Engineer: How does a small helical protein grip a site where exposed aromatic rings sit among loops rich in glycine, serine and threonine? That is the problem posed by the peptidase C39-like domain-containing protein from Phycicoccus sp. Soil803, and we start from a 93-residue minibinder.

Target: MAGKQQDQITSYYCGPAAVSEALAHLGISASQSTVATQLRTTGDGTAWSGVNANVSTAKTGYPVPDVLNYHLRNSSLRYYPVGYGSATSTVIANFKTRAVADISAADPVIGDAWETSSSAYHLVGHPRDRTIFHWYTMFGYSSSGSSITYEDSAHSSQVSWGSGVPEYSTLAATKLATINAGRGYVW

Starting binder: SDSDKLDKLLDRLGLSKSQRTEIYRQANTFHQLFVEWRLKGGNSDNFKSFFRFLKRNRRRIKRKYGFDLDEFMRKYGFSDKDMVEFLRILLRN

The predicted pose of the binder on its target:
């Protein structure tokens, strides 16, 4: 898939940007502002869980897949959350298999990173000295899913460290699965 | 801006990097329980009420998830107020 990177329009809009990017890959136009309203994004960001999305379709308590599925309501494609506490070998294998399957069908995968000063791995260009919760859209793979290409909306003037963040990056799937631990991904 | 609040809370509790790693591994359990509570009509803005839900259900939670709320709070030094703040930061970001 060709990249659809967007600069997040506020410092707390990584969720709306990642969802708007994912919808663009799916051929659907929705602004970050429209998606933010649907996600119920606040100054604290976009919740992994426990928020009922502002949409007319089914609400599961996972706002990102609920908003994606609202926009997909006239098709058979549906998105699902996968949450986990640690990146076990089973979690990593499932992540690789699901990323390859989705991206091969031109369906992006959305990750929810939890980075800390103790994290072994970080998204490219992110500071390593603080806690960051960050949504991002994965849209490419190589080496049978061992390497994943993603777009990063933190490449934005609205993010104080954003000048060091590339629009597009590639990381090992093992690293991305580890970075998502405590949250998860949406496929 | 809640990312700094989590680090400050855990700093105030005097928690080591290894203790924080143990705490973070429980995050998925908290997320699953939060979704369950919300589907049963819980108000997402009322983390005191969510904490009461966890206390009421602590036996079922231990059985289903292997998670002991009382031991968790004792081991890491969480007061009730600290726990409510932790849940707010964890689940609102």
């Amino acid at each position: 898939m060709a990249g659809k990177q967007q600069d997040q329009i506020t410092s707390y809009y990584c969720g709306p940007a990642a969802v708007s990017e994912a919808l663009a890959h799916l051929g659907i136009s929705a602004s970050q502002s429209t998606v933010a309203t649907q996600l119920r994004t606040t100054g604290d960001g976009t919740a992994w869980s426990g928020v009922n999305a502002n949409v007319s379709t089914a609400k599961t308590g996972y706002p990102v897949p609920d908003v994606l599925n609202y926009h997909l309501r006239n098709s058979s494609l549906r998105y699902y959350p996968v949450g986990y506490g640690s990146a076990t070998s089973t979690v990593i294998a499932n992540f690789k298999t699901r990323a390859v399957a989705d991206i091969s069908a031109a369906d992006p995968v959305i990750g929810d990173a939890w980075e800390t000063s103790s994290s072994a791995y970080h998204l490219v260009g992110h500071p390593r000295d603080r806690t960051i919760f960050h949504w991002y859209t994965m849209f490419g793979y190589s080496s049978s899913g061992s390497s994943i290409t993603y777009e990063d909306s933190a490449h934005s003037s609205q993010v104080s460290w954003g000048s060091g963040v590339p629009e597009y990056s590639t990381l090992a799937a093992t690293k991305l699965a580890t970075i998502n631990a405590g949250r998860g991904y949406v496929w | 801006s809640d990312s700094d609040k989590l680090d400050k809370l855990l700093d105030r509790l005097g928690l080591s990097k290894s203790q924080r790693t143990e705490i973070y591994r429980q995050a998925n359990t908290f997320h699953q329980l939060f979704v369950e509570w919300r589907l049963k009509g819980g108000n997402s803005d009322n983390f005191k009420s969510f904490f009461r839900f966890l206390k009421r259900n602590r036996r079922r939670i231990k059985r289903k998830y292997g998670f002991d709320l009382d031991e968790f709070m004792r081991k890491y030094g969480f007061s009730d107020k600290d726990m409510v703040e932790f849940l707010r930061i964890l689940l609102r970001n």

Analyst: Rings offer surfaces for nonpolar contact, while such loops mostly offer hydrogen bonds. Every structure and outcome here is a model's prediction, plausible but untested by experiment. Each round's replacements are made in the binder and judged against the parent, the best design so far.

Engineer: Round one makes D to I at position 2 and L to F at position 39. D2 has no lasting contact, and L39 grazes target T60. What is that likely to do to binding?

Analyst: Likely diminish it greatly, so the parent stays. I2 meets target D44, and F39 holds no contact. A nonpolar group beside a carboxylate may be a poor match, but the contacts hardly explain so large a loss.

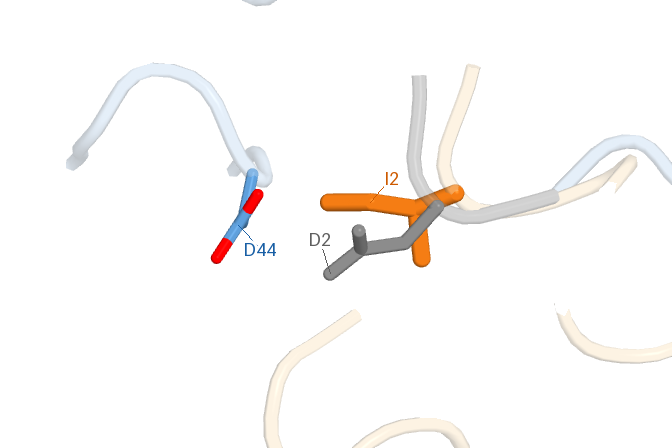
D to I at position 2 near target D44, with the old side chain gray, the new one orange and target residues blue. Throughout, dashed lines are the polar contacts of just the one model drawn; some don't hold up in repeat predictions, and the text doesn't count them.

Engineer: Next come Y to A at position 24 and N to Q at position 93. Y24 lies against target W114 and T116; N93 touches target F133 and bonds through its backbone to target R183. Is affinity expected to increase?

Analyst: Yes, an increase is expected, and this becomes the parent. A24 still touches W114, and Q93 keeps the old contacts. Binder D2 gains a hydrogen bond to target W161, and binder L6 shifts from W114 to F133. Less bulk may let the helix settle, though either replacement could be responsible.

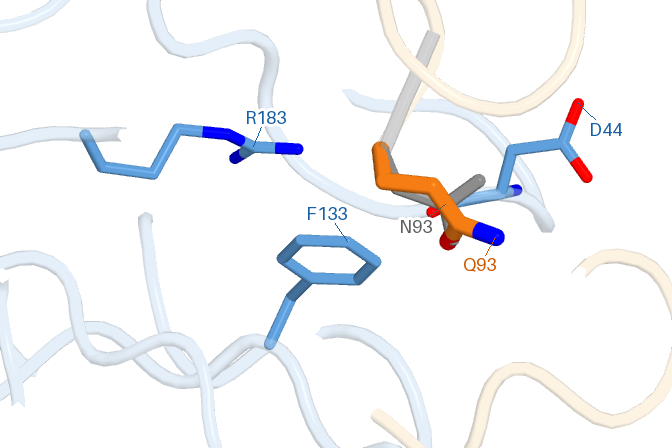
N to Q at position 93, with target D44, F133 and R183.

Engineer: Take L to F at position 10, T to L at position 21 and N to H at position 28. L10 has no stable target contact, T21 brushes target S118, and N28 rests against target G83 and Y84. True or false: these strengthen binding.

Analyst: True, predicted binding improves, and all three carry forward. F10 stays off the target, and L21 skims target T116. H28 adds contact with target G85 and a hydrogen bond to the Y84 backbone. A flat, polar ring plausibly suits exposed backbone, though its share is not isolated.

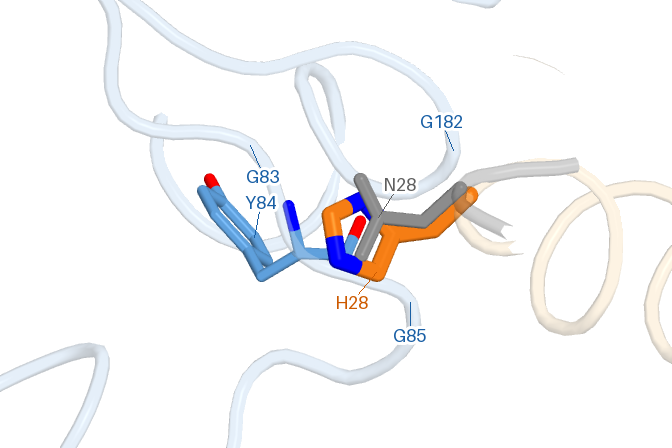
N to H at position 28, with target G83, Y84, G85 and G182.

Engineer: Now L to R at position 90 and Q to A at position 93. L90 leans on target W114, Q93 on target F133, and both backbones bond to target R183. Good idea or bad idea?

Analyst: Bad idea; predicted binding drops sharply, and no reliable complex emerges. A charge replacing leucine beside tryptophan, near R183, may be costly, as may trimming residue 93.

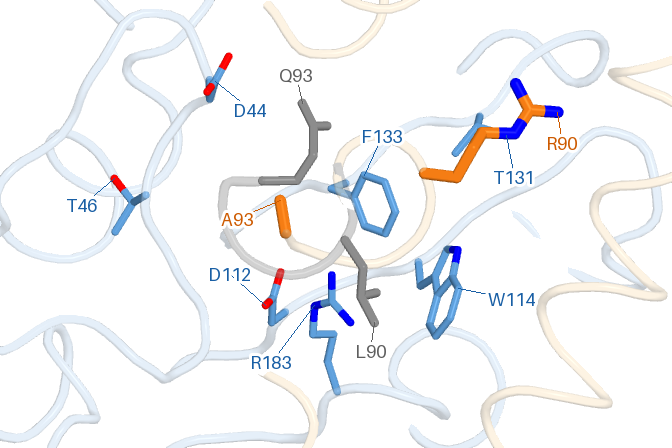
L to R at position 90 and Q to A at position 93, with target residues including W114, F133 and R183.

Engineer: Consider R to L at both positions 25 and 38. R25 touches target G85, and R38 lies along target G50, hydrogen-bonding to its backbone. True or false: this variant would outperform the parent.

Analyst: False, it is predicted to underperform. L25 has only glancing contacts. L38 spreads across target G50, V51 and N52 but cannot make the hydrogen bond, and binder R92 loses its salt bridge to target D44. The extra nonpolar contact apparently fails to repay those losses.

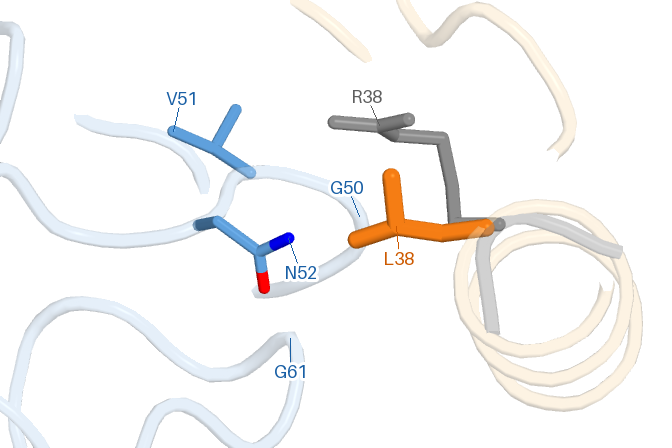
R to L at position 38, with target G50, V51, N52 and G61.

Engineer: S3 shares a backbone hydrogen bond with target T131 and touches target F133; F34 covers target S49 and G50. Briefly, how do S to K at position 3 and F to M at position 34 change binding?

Analyst: They erode predicted binding severely. K3 keeps its contacts and adds a bond to the backbone of target D44, but M34 touches only G50, and binder R38 loses its bond there. Perhaps the ring at 34 helps seat that stretch of helix.

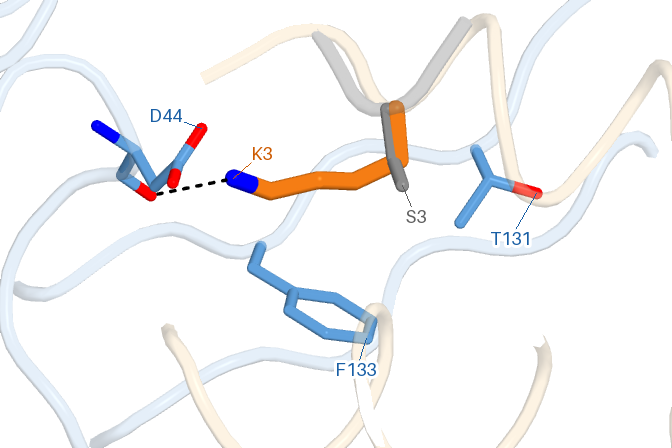
S to K at position 3, with target D44, T131 and F133.

Engineer: Round seven makes H to Y at position 28, R to Y at position 92 and Q to N at position 93. H28 bonds to the target Y84 backbone, R92 pairs with target D44, and Q93 meets target F133 and R183. What is the likely effect on binding?

Analyst: Likely a large decrease. Y28 bonds to the backbone of target G83 instead, Y92 abandons the salt bridge for target V51, and N93 keeps the same contacts. Disturbing two polar anchors together may be the cost.

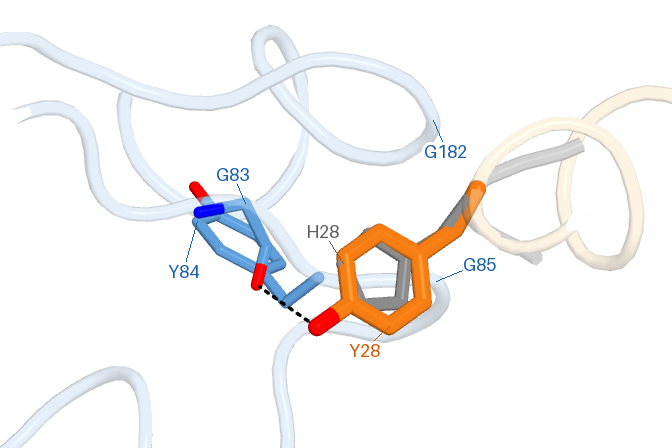
H to Y at position 28, with target G83, Y84, G85 and G182.

Engineer: Then D to S at position 7 and H to A at position 28. D7 hydrogen-bonds to the side chain and backbone of target T131, and H28 spans target G83 to G85. Should affinity rise?

Analyst: No; a steep fall is expected, with no dependable binding mode. Both side chains shorten, presumably giving up hydrogen bonds at separate parts of the site.

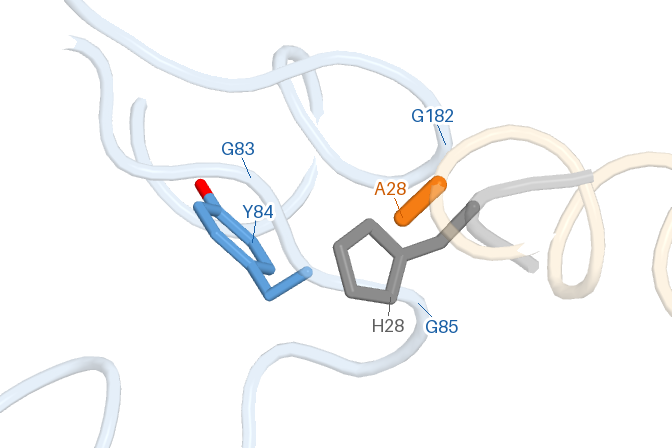
H to A at position 28, laid onto the parent's pose, with target G83, Y84, G85 and G182.

Engineer: Take D to E at position 7 and R to L at position 92, where the parent holds target T131 and D44 respectively. True or false: binding gets stronger.

Analyst: False; predicted binding gets weaker. E7 reaches target S117 and still bonds to T131, but no longer to its backbone. L92 touches D44 without a salt bridge. Aspartate's shorter reach may fit better, although the lost charge pair could also account for this.

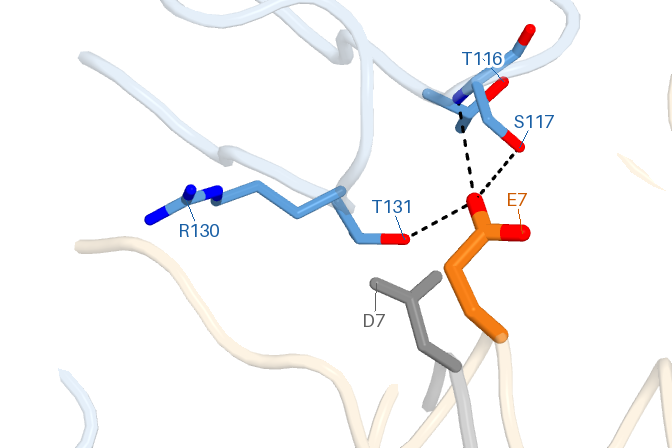
D to E at position 7, with target T116, S117, R130 and T131.

Engineer: What about S to Q at position 1 and R to K at position 25? S1 makes a backbone hydrogen bond with target F133, and R25 rests on target G85. Good idea or bad?

Analyst: Neither, really. Predicted binding holds steady, and the parent stays. Q1 keeps that bond, touches target Y12 and bonds to the backbone at target G43 and G45; K25 still meets G85. New bonds at a flexible terminus may merely replace bonds to water.

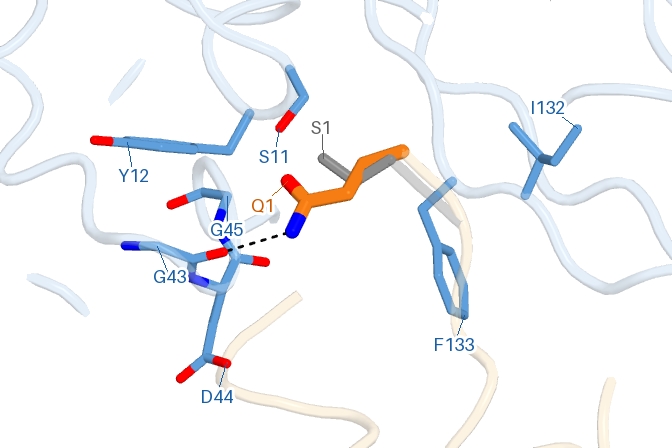
S to Q at position 1, with target residues including Y12, G43, G45 and F133.

Engineer: Next, F to W at position 34 and R to K at position 92. F34 sits over target S49 and G50, and R92 is paired with target D44. True or false: this variant would beat the parent.

Analyst: False, the two are predicted to roughly tie, so neither replacement is kept. W34 touches G50 and bonds to the S49 backbone. K92 stays against D44 without the salt bridge, so that bridge may be dispensable, or the tryptophan may compensate.

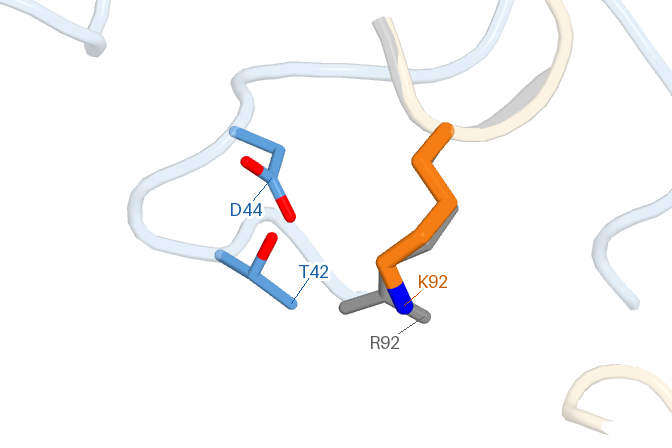
R to K at position 92, with target T42 and D44.

Engineer: A27 touches target W114, while Q93 meets target F133 and R183. What do A to Q at position 27 and Q to L at position 93 do to binding?

Analyst: They erode it heavily in the model. Q27 contacts target G182 instead of W114, and L93 adds target D44. Binder H31 loses its backbone bond to target S49. Glutamine may crowd the helix face, and leucine offers a carboxylate no polar partner.

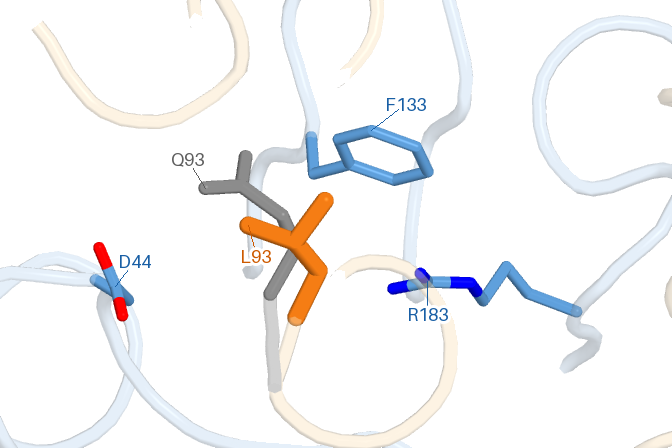
Q to L at position 93, with target D44, F133 and R183.

Engineer: Round thirteen makes L to W at position 6 and H to N at position 28. L6 touches target F133, and H28 lies along target G83 to G85. What is likely to happen to binding?

Analyst: It likely diminishes. W6 adds target W114 and T131, but N28 loses G85 and the bond to the target Y84 backbone. This fits histidine being useful, though the bulky tryptophan might itself hurt.

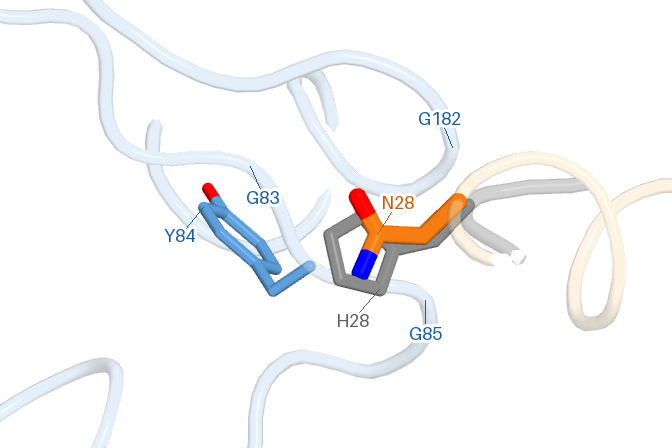
H to N at position 28, with target G83, Y84, G85 and G182.

Engineer: Now D to Y at position 7 and L to Q at position 90. D7 bonds to target T131, and L90 sits against target W114. Is higher affinity expected?

Analyst: No; a large decrease is expected, and the model finds no trustworthy arrangement. Tyrosine probably cannot reproduce aspartate's compact hydrogen bonding, while glutamine puts a polar group against the tryptophan ring.

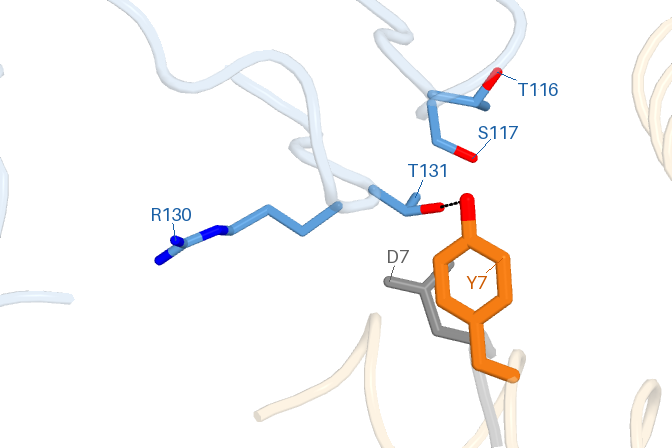
D to Y at position 7, with target T116, S117, R130 and T131.

Engineer: Consider S to Q at position 3, V to M at position 35 and L to W at position 91. S3 adjoins target T131 and F133, V35 meets target S49 and Y62, and L91 grazes target A47 and S49. True or false: these tighten binding.

Analyst: False; predicted binding gets far weaker, and the binder's placement becomes uncertain. All three side chains grow, so crowding is plausible, but there are no reliable contacts to confirm it.

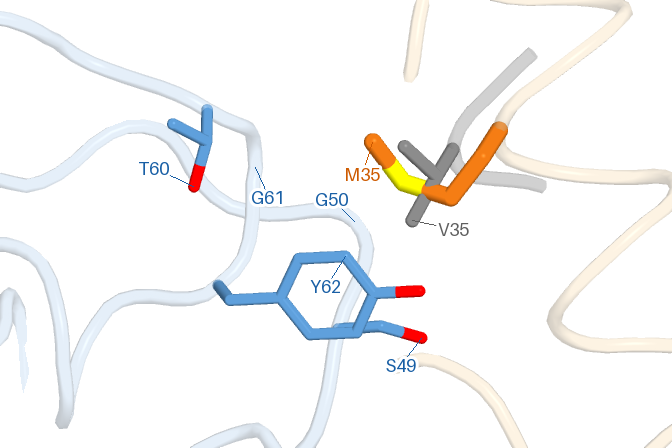
V to M at position 35, with target S49, G50, T60, G61 and Y62.

Engineer: How about K to E at position 17 and L to Y at position 90? K17 touches target S118, and L90 meets target W114 and R183. Good idea or bad?

Analyst: Bad idea; modelled binding drops. E17 hydrogen-bonds to target T116 and S117. Y90 keeps its contacts, adds target F133 and bonds to the backbone of target G182. The richer contacts do not explain the decline.

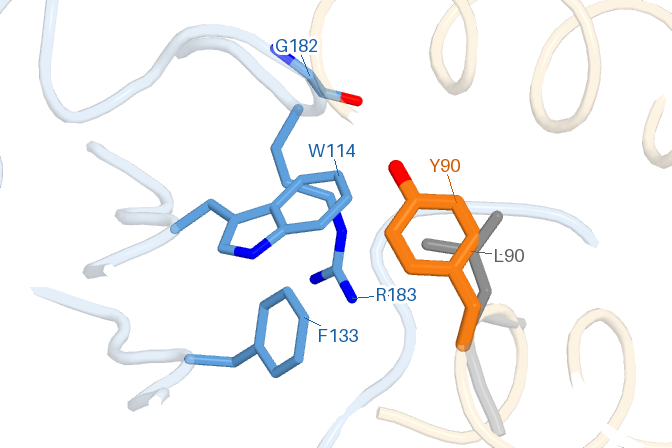
L to Y at position 90, with target W114, F133, G182 and R183.

Engineer: Take A to V at position 24 and V to H at position 35. A24 touches target W114, and V35 nestles against target S49 and Y62. True or false: this variant would outperform the parent.

Analyst: False, it is expected to underperform. V24 keeps W114, but H35 only brushes target T60 and Y62, and binder H31 loses hydrogen bonds to target S49 and R183. Added bulk at either position may nudge the helix out of place.

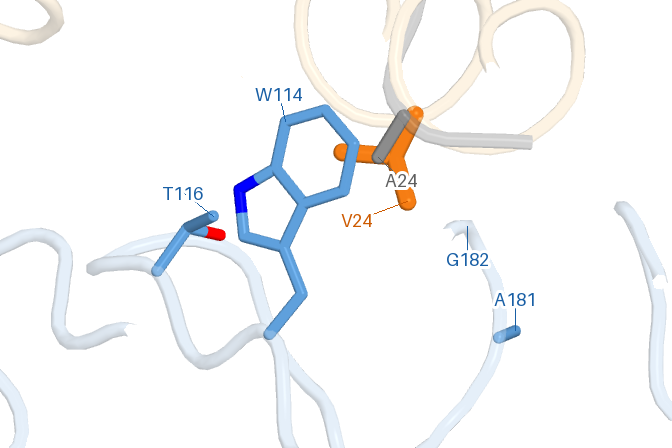
A to V at position 24, with target W114, T116, A181 and G182.

Engineer: A27 and L90 both rest against target W114. Briefly, how do A to G at position 27 and L to I at position 90 change binding?

Analyst: They boost predicted binding, and both are kept. I90 retains W114 and the backbone bond to target R183, though binder Q93 loses its own. G27 only skims the surface, while binder H28 gains a backbone hydrogen bond with target G182. Removing the methyl may let the helix approach more closely, but isoleucine could contribute too.

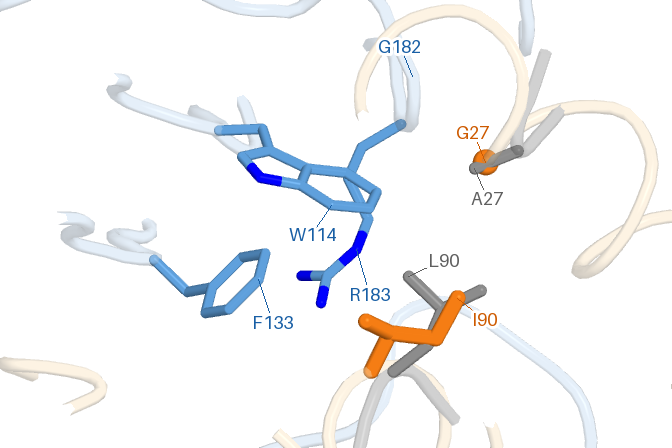
A to G at position 27 and L to I at position 90, with target W114, F133, G182 and R183.

Engineer: Which design comes out best overall?

Analyst: That one, predicted to bind far better than the start, with a confidently modelled interface. It carries F10, L21, A24, G27, H28, I90 and Q93.

Final binder: SDSDKLDKLFDRLGLSKSQRLEIARQGHTFHQLFVEWRLKGGNSDNFKSFFRFLKRNRRRIKRKYGFDLDEFMRKYGFSDKDMVEFLRIILRQ

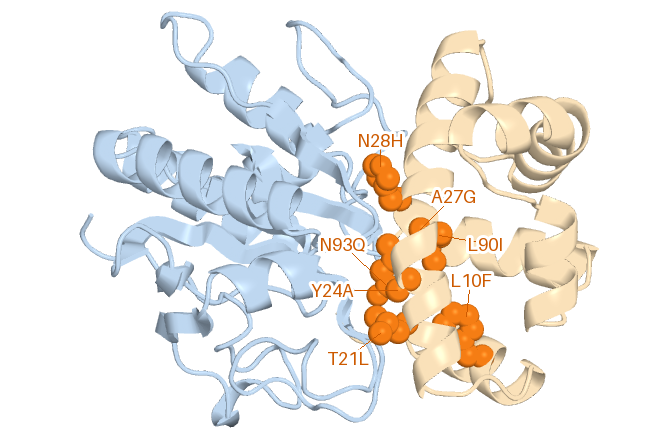
The whole final complex, with the target pale blue, the binder pale orange and side chains that differ from the start as orange spheres.

Engineer: So what does this target want from a binder?

Analyst: Replacements always came in groups, so single-position preferences are inferences. The predictions favor small residues at binder positions 24 and 27 and an aliphatic one at 90, all around target W114. They favor histidine at 28 against the backbone of target Y84 and G182, aspartate at 7 for target T131, and arginine at 38 for target G50. An aromatic at 34, compact valine at 35, a positive residue at 92 beside target D44 and glutamine at 93 against target F133 complete the pattern. Binder H31, bonding to target S49 and R183, is never varied.

The predictions argue against polar or charged side chains at 90, extra bulk at 3, 24, 27 or 35, and trading polar anchors for nonpolar contact. More contacts alone do not ensure better predicted binding; close fit and well-placed hydrogen bonds to the target's backbone appear to matter more.